Interviewer: The only tryptophan in our target, the flagellar protein FliT from Alcaligenaceae, sits in a largely helical binding site. The target reads: MAQAPTALLSRYEELHSLVKAMLLAAQRDNWEFFMDLGPRYITLAEELTSASAIPTETADRERCAELLEQVLQLDTEIRELADQQLVQIRQQIAQTRREQKLNRTYGRHPQPA

The starting minibinder reads: MSRRRDDDDDDLEELEEMVEELAEALEEYADEIEEVDLSDFDGDDEGYIKFLAKQARDNAKIYRLFIKLLRKMKEQ

In silico complex, binder last:
Amino acid sequence: MAQAPTALLSRYEELHSLVKAMLLAAQRDNWEFFMDLGPRYITLAEELTSASAIPTETADRERCAELLEQVLQLDTEIRELADQQLVQIRQQIAQTRREQKLNRTYGRHPQPA
Amino acid sequence: MSRRRDDDDDDLEELEEMVEELAEALEEYADEIEEVDLSDFDGDDEGYIKFLAKQARDNAKIYRLFIKLLRKMKEQ
Repeated sequence: MAQAPTALLSRYEELHSLVKAMLLAAQRDNWEFFMDLGPRYITLAEELTSASAIPTETADRERCAELLEQVLQLDTEIRELADQQLVQIRQQIAQTRREQKLNRTYGRHPQPA
Repeated sequence: MSRRRDDDDDDLEELEEMVEELAEALEEYADEIEEVDLSDFDGDDEGYIKFLAKQARDNAKIYRLFIKLLRKMKEQ
């Protein structure tokens, strides 16, 4: 089990570990920790994609493809959890827009001293 | 021994469709948030909402790039 992965494989394993940690945070309703991990995930993803980081050896390439497929599947699971938050945020946005509209229309302000 | 998975194109096509839906939904979410006057939200809520919009756009770009990368890995 304890093989030393290549530097490139190790970066794909880190990407996978980050997404798993983000999914666990979302499952535990710990969105603050989720947000802490997000920038590192984005930075690593940008590095891998901009370099077109593909291993030359077939075994490493197949393993990285498996890890990347798992990352995308885990992102789908994160999205399903985030959709529940999205619905609540959309409702709050709609309520805020209604309150702003009422304040402009009726002019109900507290009477200042 | 080289074994090739005959189902790779079907699995990848299904993943591409899912990723396109994710990316579009994330872009629409970011658009909705950016249209809201956030001055009425308190600072913690405002920061969280802005972060979600930015991350949604970044994720949409990255998902499309991941699909291209994955396709290259499976072809060569």

How do they meet?

Designer: All structures and outcomes here are predicted by a model, so real binding may differ. The binder lays two helices and their connecting loop along the target. Its second helix runs from near that tryptophan, W31, to the target's Y12.

Interviewer: The first trial is K74R, near the end of that helix. Tell me plainly whether it helps or harms predicted binding.

Designer: Neither, really. Arginine keeps lysine's salt bridge to the target's E69 and adds a contact with A65. Either positive side chain seems to serve, and the starting design remains the running best.

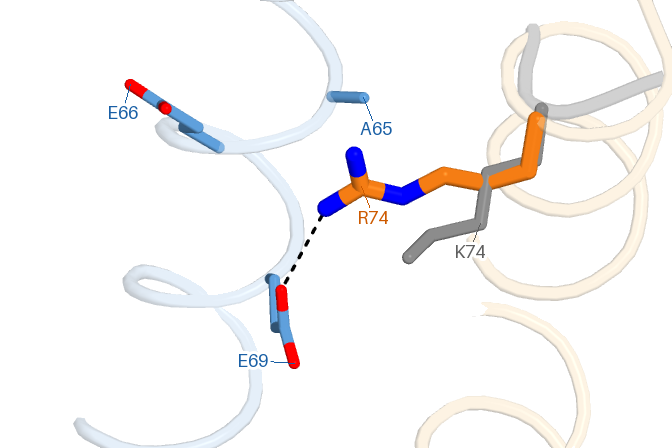
K74R beside the target's A65, E66 and E69, with the old side chain gray, the new one orange and target residues blue. Here and below, any dashes link polar atoms that lie close in one sampled model; the text goes by what most predictions agree on, which may be fewer bonds.

Interviewer: I need a binder at least as good as the running best. Is L70R, on the same helix, predicted to clear that bar?

Designer: No, it falls short. Leucine rests against the target's A65 and E69. Arginine keeps both, reaches L68 and pairs with E69, but the binder's K74 loses its own salt bridge there. The new pairing may merely displace the old one.

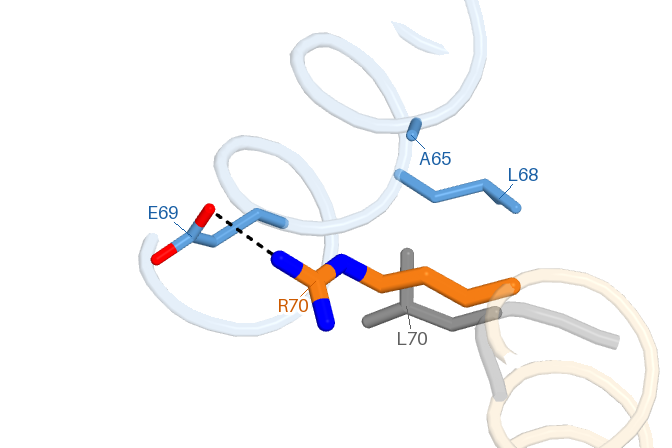
L70R with the target's A65, L68 and E69.

Interviewer: Does V36I, in the loop, weaken or strengthen the modelled association?

Designer: It strengthens it, and is carried forward. Valine touches the target's I93, whereas the larger isoleucine lies against R90. The binder's E32 loses its salt bridge to R90, but its Y29 gains a hydrogen bond to D83, its D40 pairs with R97, and its F41 reaches I89. The extra carbon may seat the whole loop region better.

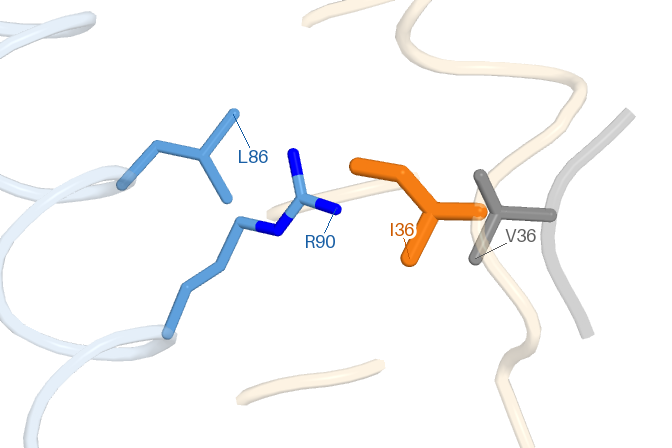
V36I near the target's L86 and R90, with the old binder laid onto the new pose.

Interviewer: Would L65R, in the second helix, be a predicted gain or loss?

Designer: A loss. Both side chains touch the target's T49, but arginine brings a charge and finds no salt bridge. The binder's Y29 also lets go of the target's D83. Leucine's nonpolar surface probably suits this spot better.

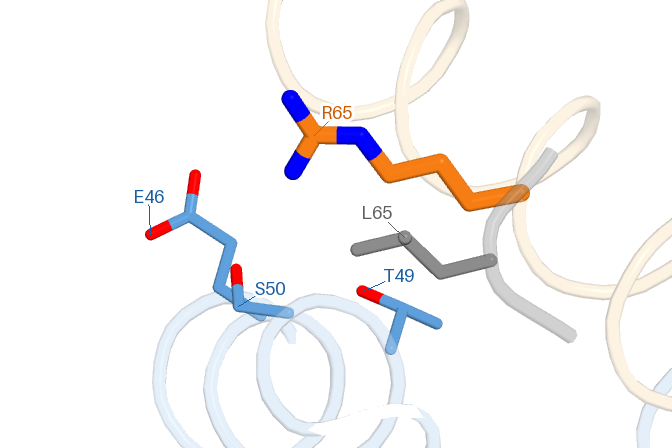
L65R with the target's E46, T49 and S50.

Interviewer: Does the model say F51W, earlier in that helix, helps or harms binding?

Designer: It harms it. Phenylalanine nestles against the target's F34, M35 and G38, while tryptophan keeps only M35. Several contacts gained with V36I also disappear. Glycine leaves a shallow space on a helix, which I suspect fits the smaller ring better.

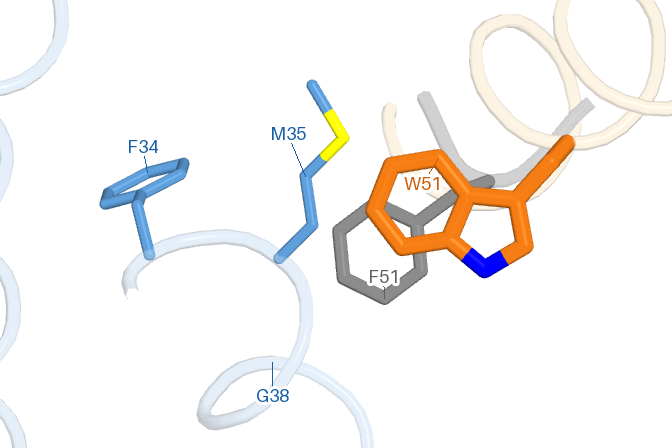
F51W with the target's F34, M35 and G38.

Interviewer: Is Y48M, a turn away, expected to be at least as good as the running best?

Designer: No, it is worse. Tyrosine contacts the target's W31, M35, Q85, L86 and I89, and hydrogen-bonds to the backbone of A82. Methionine retains only W31, M35 and I89. A flexible chain may cover this broad patch less well than a flat ring.

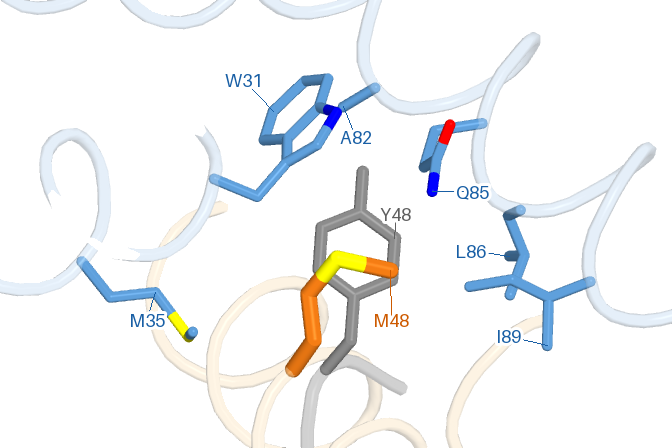
Y48M among the target's W31, M35, A82, Q85, L86 and I89.

Interviewer: Does L52P, in the same helix, weaken or strengthen the predicted association?

Designer: It weakens it greatly. Leucine leans on the target's L86, while proline makes no lasting contact, and the binder's Y29 and F41 lose their hold on D83 and I89, respectively. Proline cannot donate a backbone hydrogen bond, so it probably strains the helix too.

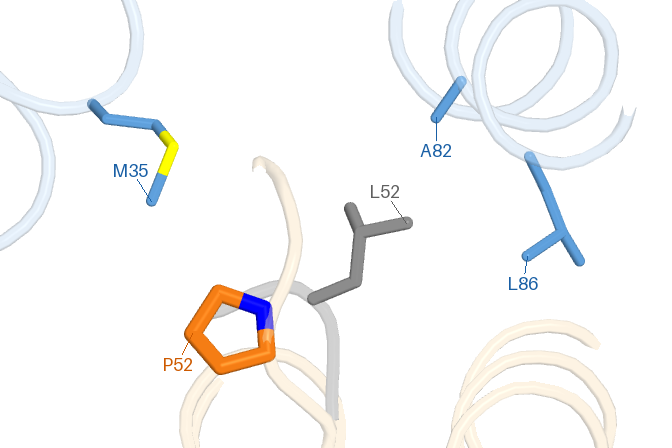
L52P with the target's M35, A82 and L86.

Interviewer: Would Y63T, further along, be a computed gain or loss?

Designer: Neither one. Tyrosine lies against the target's L72 and D75, which the short threonine only grazes. The binder's Y29 hydrogen bond and D40 salt bridge also go, although its V19 now reaches the target's L72. That may compensate, but the contacts don't fully explain the tolerance.

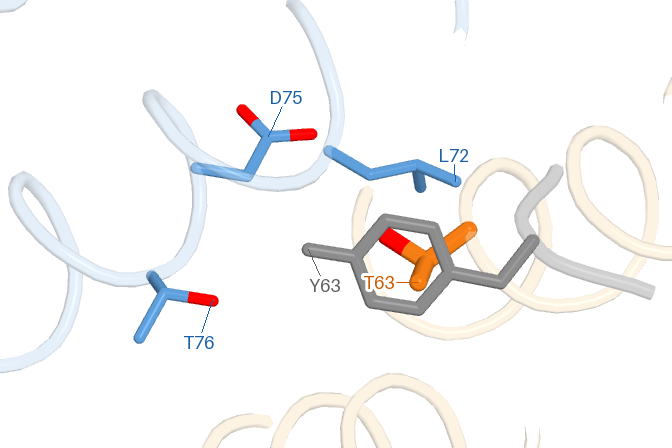
Y63T with the target's L72, D75 and T76.

Interviewer: Plainly, is D58Q, also in the second helix, expected to help or harm?

Designer: Neither, really. Aspartate and glutamine both touch the target's I42. That nonpolar contact presumably has no use for a charge, so the running best stays as it is.

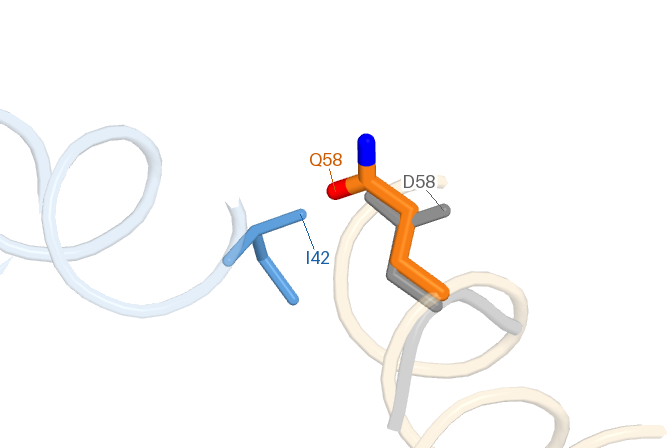
D58Q beside the target's I42.

Interviewer: Back in the loop, does D40T match the running best in the predictions?

Designer: No, it falls short. Aspartate forms a salt bridge with the target's R97, whereas neutral threonine just brushes R97 and Q100. The binder's Y48 also loses its hydrogen bond, and its F51 leaves the target's G38. The missing charge may contribute, though that bridge vanishes harmlessly with Y63T.

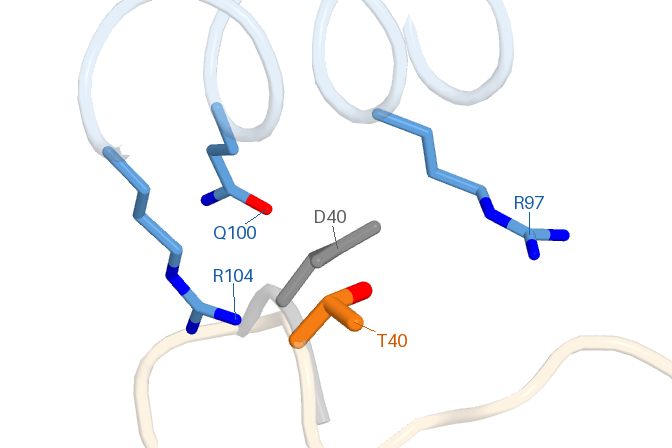
D40T near the target's R97, Q100 and R104, with the old binder laid onto the new pose.

Interviewer: Does Y48F weaken or strengthen the modelled association?

Designer: It does neither. Phenylalanine gives up tyrosine's hydrogen bond to the target's A82 and its contact with L86, but still covers W31, M35, Q85 and I89. Set beside methionine, this suggests that the ring matters more than the hydroxyl.

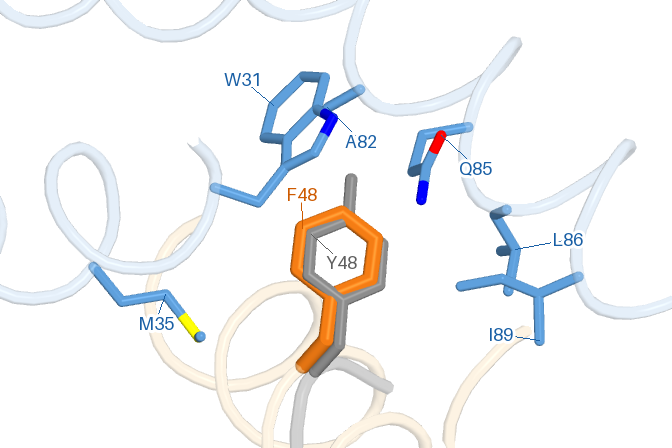
Y48F among the target's W31, M35, A82, Q85, L86 and I89.

Interviewer: Would L65S be a gain or a loss for predicted binding?

Designer: A loss. Serine still touches the target's T49, but the binder's K72 loses a hydrogen bond to S52. Both a long charged residue and a small polar one do worse here, so I infer a preference for leucine's hydrophobic bulk.

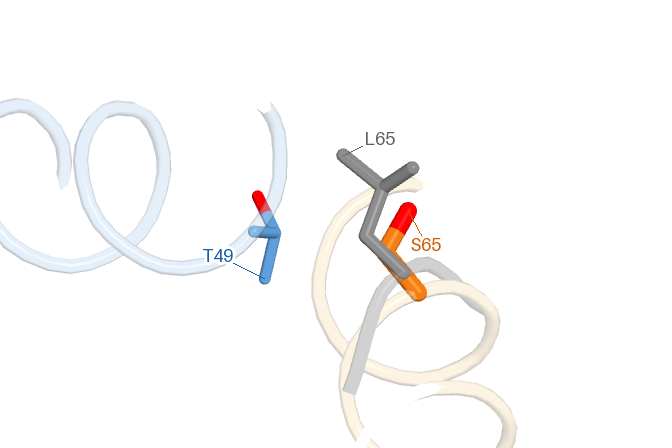
L65S beside the target's T49.

Interviewer: Tell me whether I62R, midway along the second helix, helps or harms in the model.

Designer: It harms badly. Isoleucine sits against the target's I42 and A45. Arginine keeps A45, trades I42 for Y41 and forms a salt bridge with D75, while the binder's Y48 loses its hold on A82 and Q85. The salt bridge probably cannot repay the cost of putting a long, charged chain in a nonpolar spot.

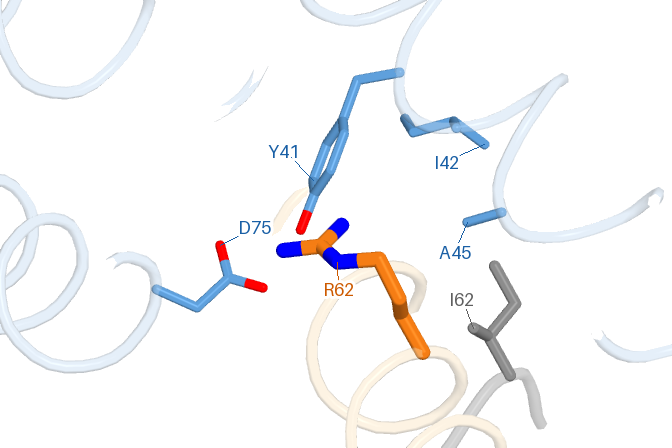
I62R with the target's Y41, I42, A45 and D75.

Interviewer: Does L26N, in the first helix, clear the bar of the running best in the predictions?

Designer: Yes, and surpasses it by a wide margin. Leucine rests on the target's R79, while asparagine hydrogen-bonds to D75. Along that helix, the binder's L15 gains the target's E69, and its V19 and L22 gain L72. A small amide may suit these charged surroundings and let the helix settle better. The running best now carries V36I+L26N.

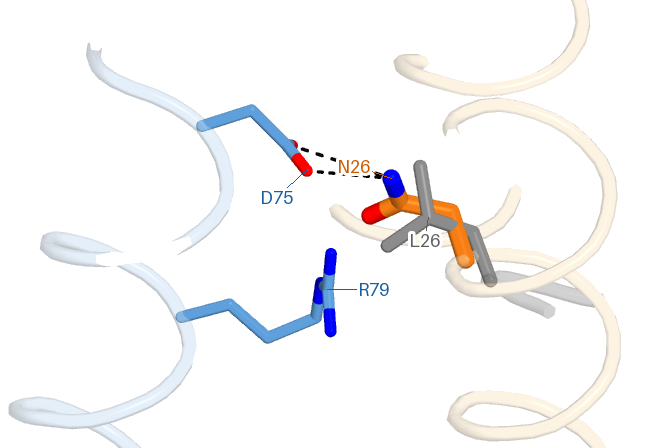
L26N with the target's D75 and R79.

Interviewer: On this new background, does L70R weaken or strengthen the computed association?

Designer: It does neither. Leucine now touches the target's A65 and L68, while arginine only skims A65. The binder shifts, losing its N26 hydrogen bond but bringing its Y48 against the target's F34 and A82, and its F51 against M22. These changes may cancel out. The swap's cost seems to depend on the background, and it improves neither design.

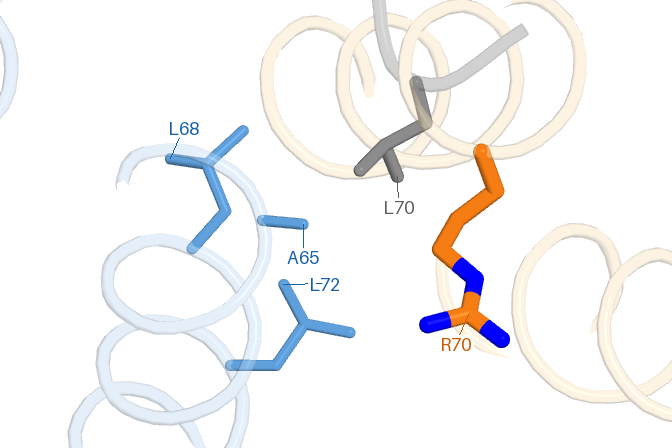
L70R with the target's A65, L68 and L72.

Interviewer: And would Y48F be a predicted gain or loss now?

Designer: Neither one. Phenylalanine keeps all of tyrosine's packing, including the target's L86, and sheds the hydrogen bond to A82, which the binder's L52 now touches. Again the ring appears sufficient, though tyrosine stays in the running best.

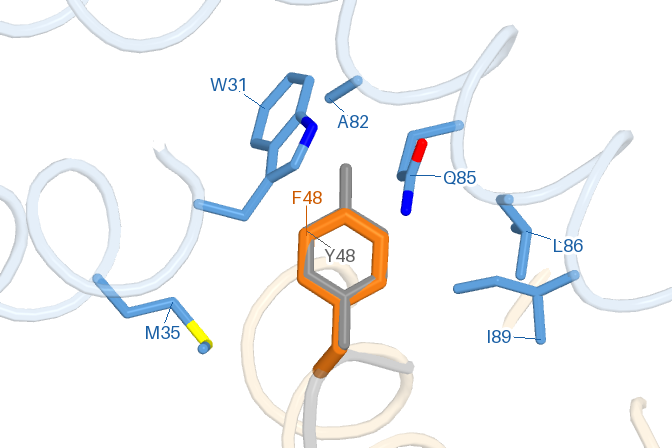
Y48F on the V36I+L26N binder, among the target's W31, M35, A82, Q85, L86 and I89.

Interviewer: Is L15I, in the first helix, predicted to help or harm binding?

Designer: It harms it severely. Leucine packs against the target's E69, which isoleucine hardly reaches. The binder's N26, F51 and I62 also lose their contacts with the target's D75, G38 and E46, respectively. Isoleucine branches closer to the backbone, which might disturb how both helices sit, although the small local change alone doesn't explain so large a drop.

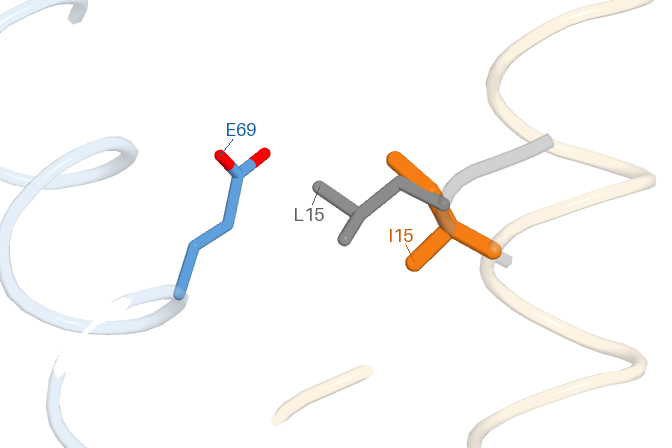
L15I beside the target's E69.

Interviewer: Which design comes out best overall?

Designer: The one with V36I+L26N. It is predicted to bind far better than the start, and the model is confident in its interface. It reads: MSRRRDDDDDDLEELEEMVEELAEANEEYADEIEEIDLSDFDGDDEGYIKFLAKQARDNAKIYRLFIKLLRKMKEQ

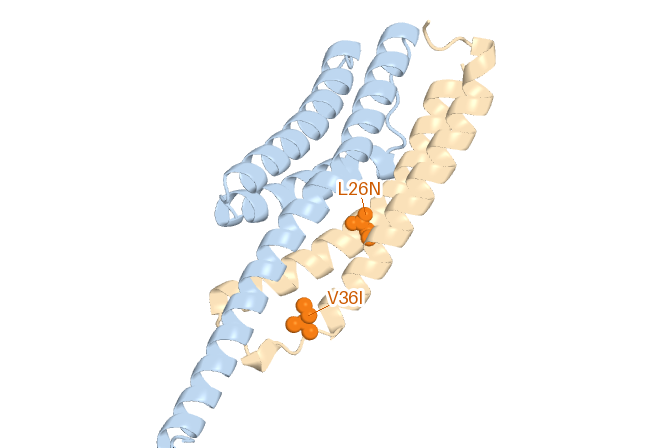
The final complex, with the target pale blue, the binder pale orange and the side chains that differ from the start as orange spheres.

Interviewer: So what does this target want from a binder?

Designer: The predictions favor a largely hydrophobic face on the binder's second helix. That means tyrosine or phenylalanine at 48 against the target's W31 and M35, phenylalanine at 51 over G38, leucine at 52 on L86, isoleucine at 62 by A45, and leucine at 65 on T49. The binder's F66, L69 and M73 extend that face around the target's L68, though no trial tests them.

On the first helix, the predictions favor leucine at 15 and asparagine at 26, facing the target's E69 and D75. In the loop, they favor isoleucine at 36 and aspartate at 40, near the target's R90 and R97. Binder positions 58, 63 and 74 tolerate the swaps tried.

They argue against proline at 52, tryptophan at 51, methionine at 48 and isoleucine at 15. They also disfavor replacing the hydrophobic residues at 62 and 65 with charged or polar ones, even where a new salt bridge is within reach.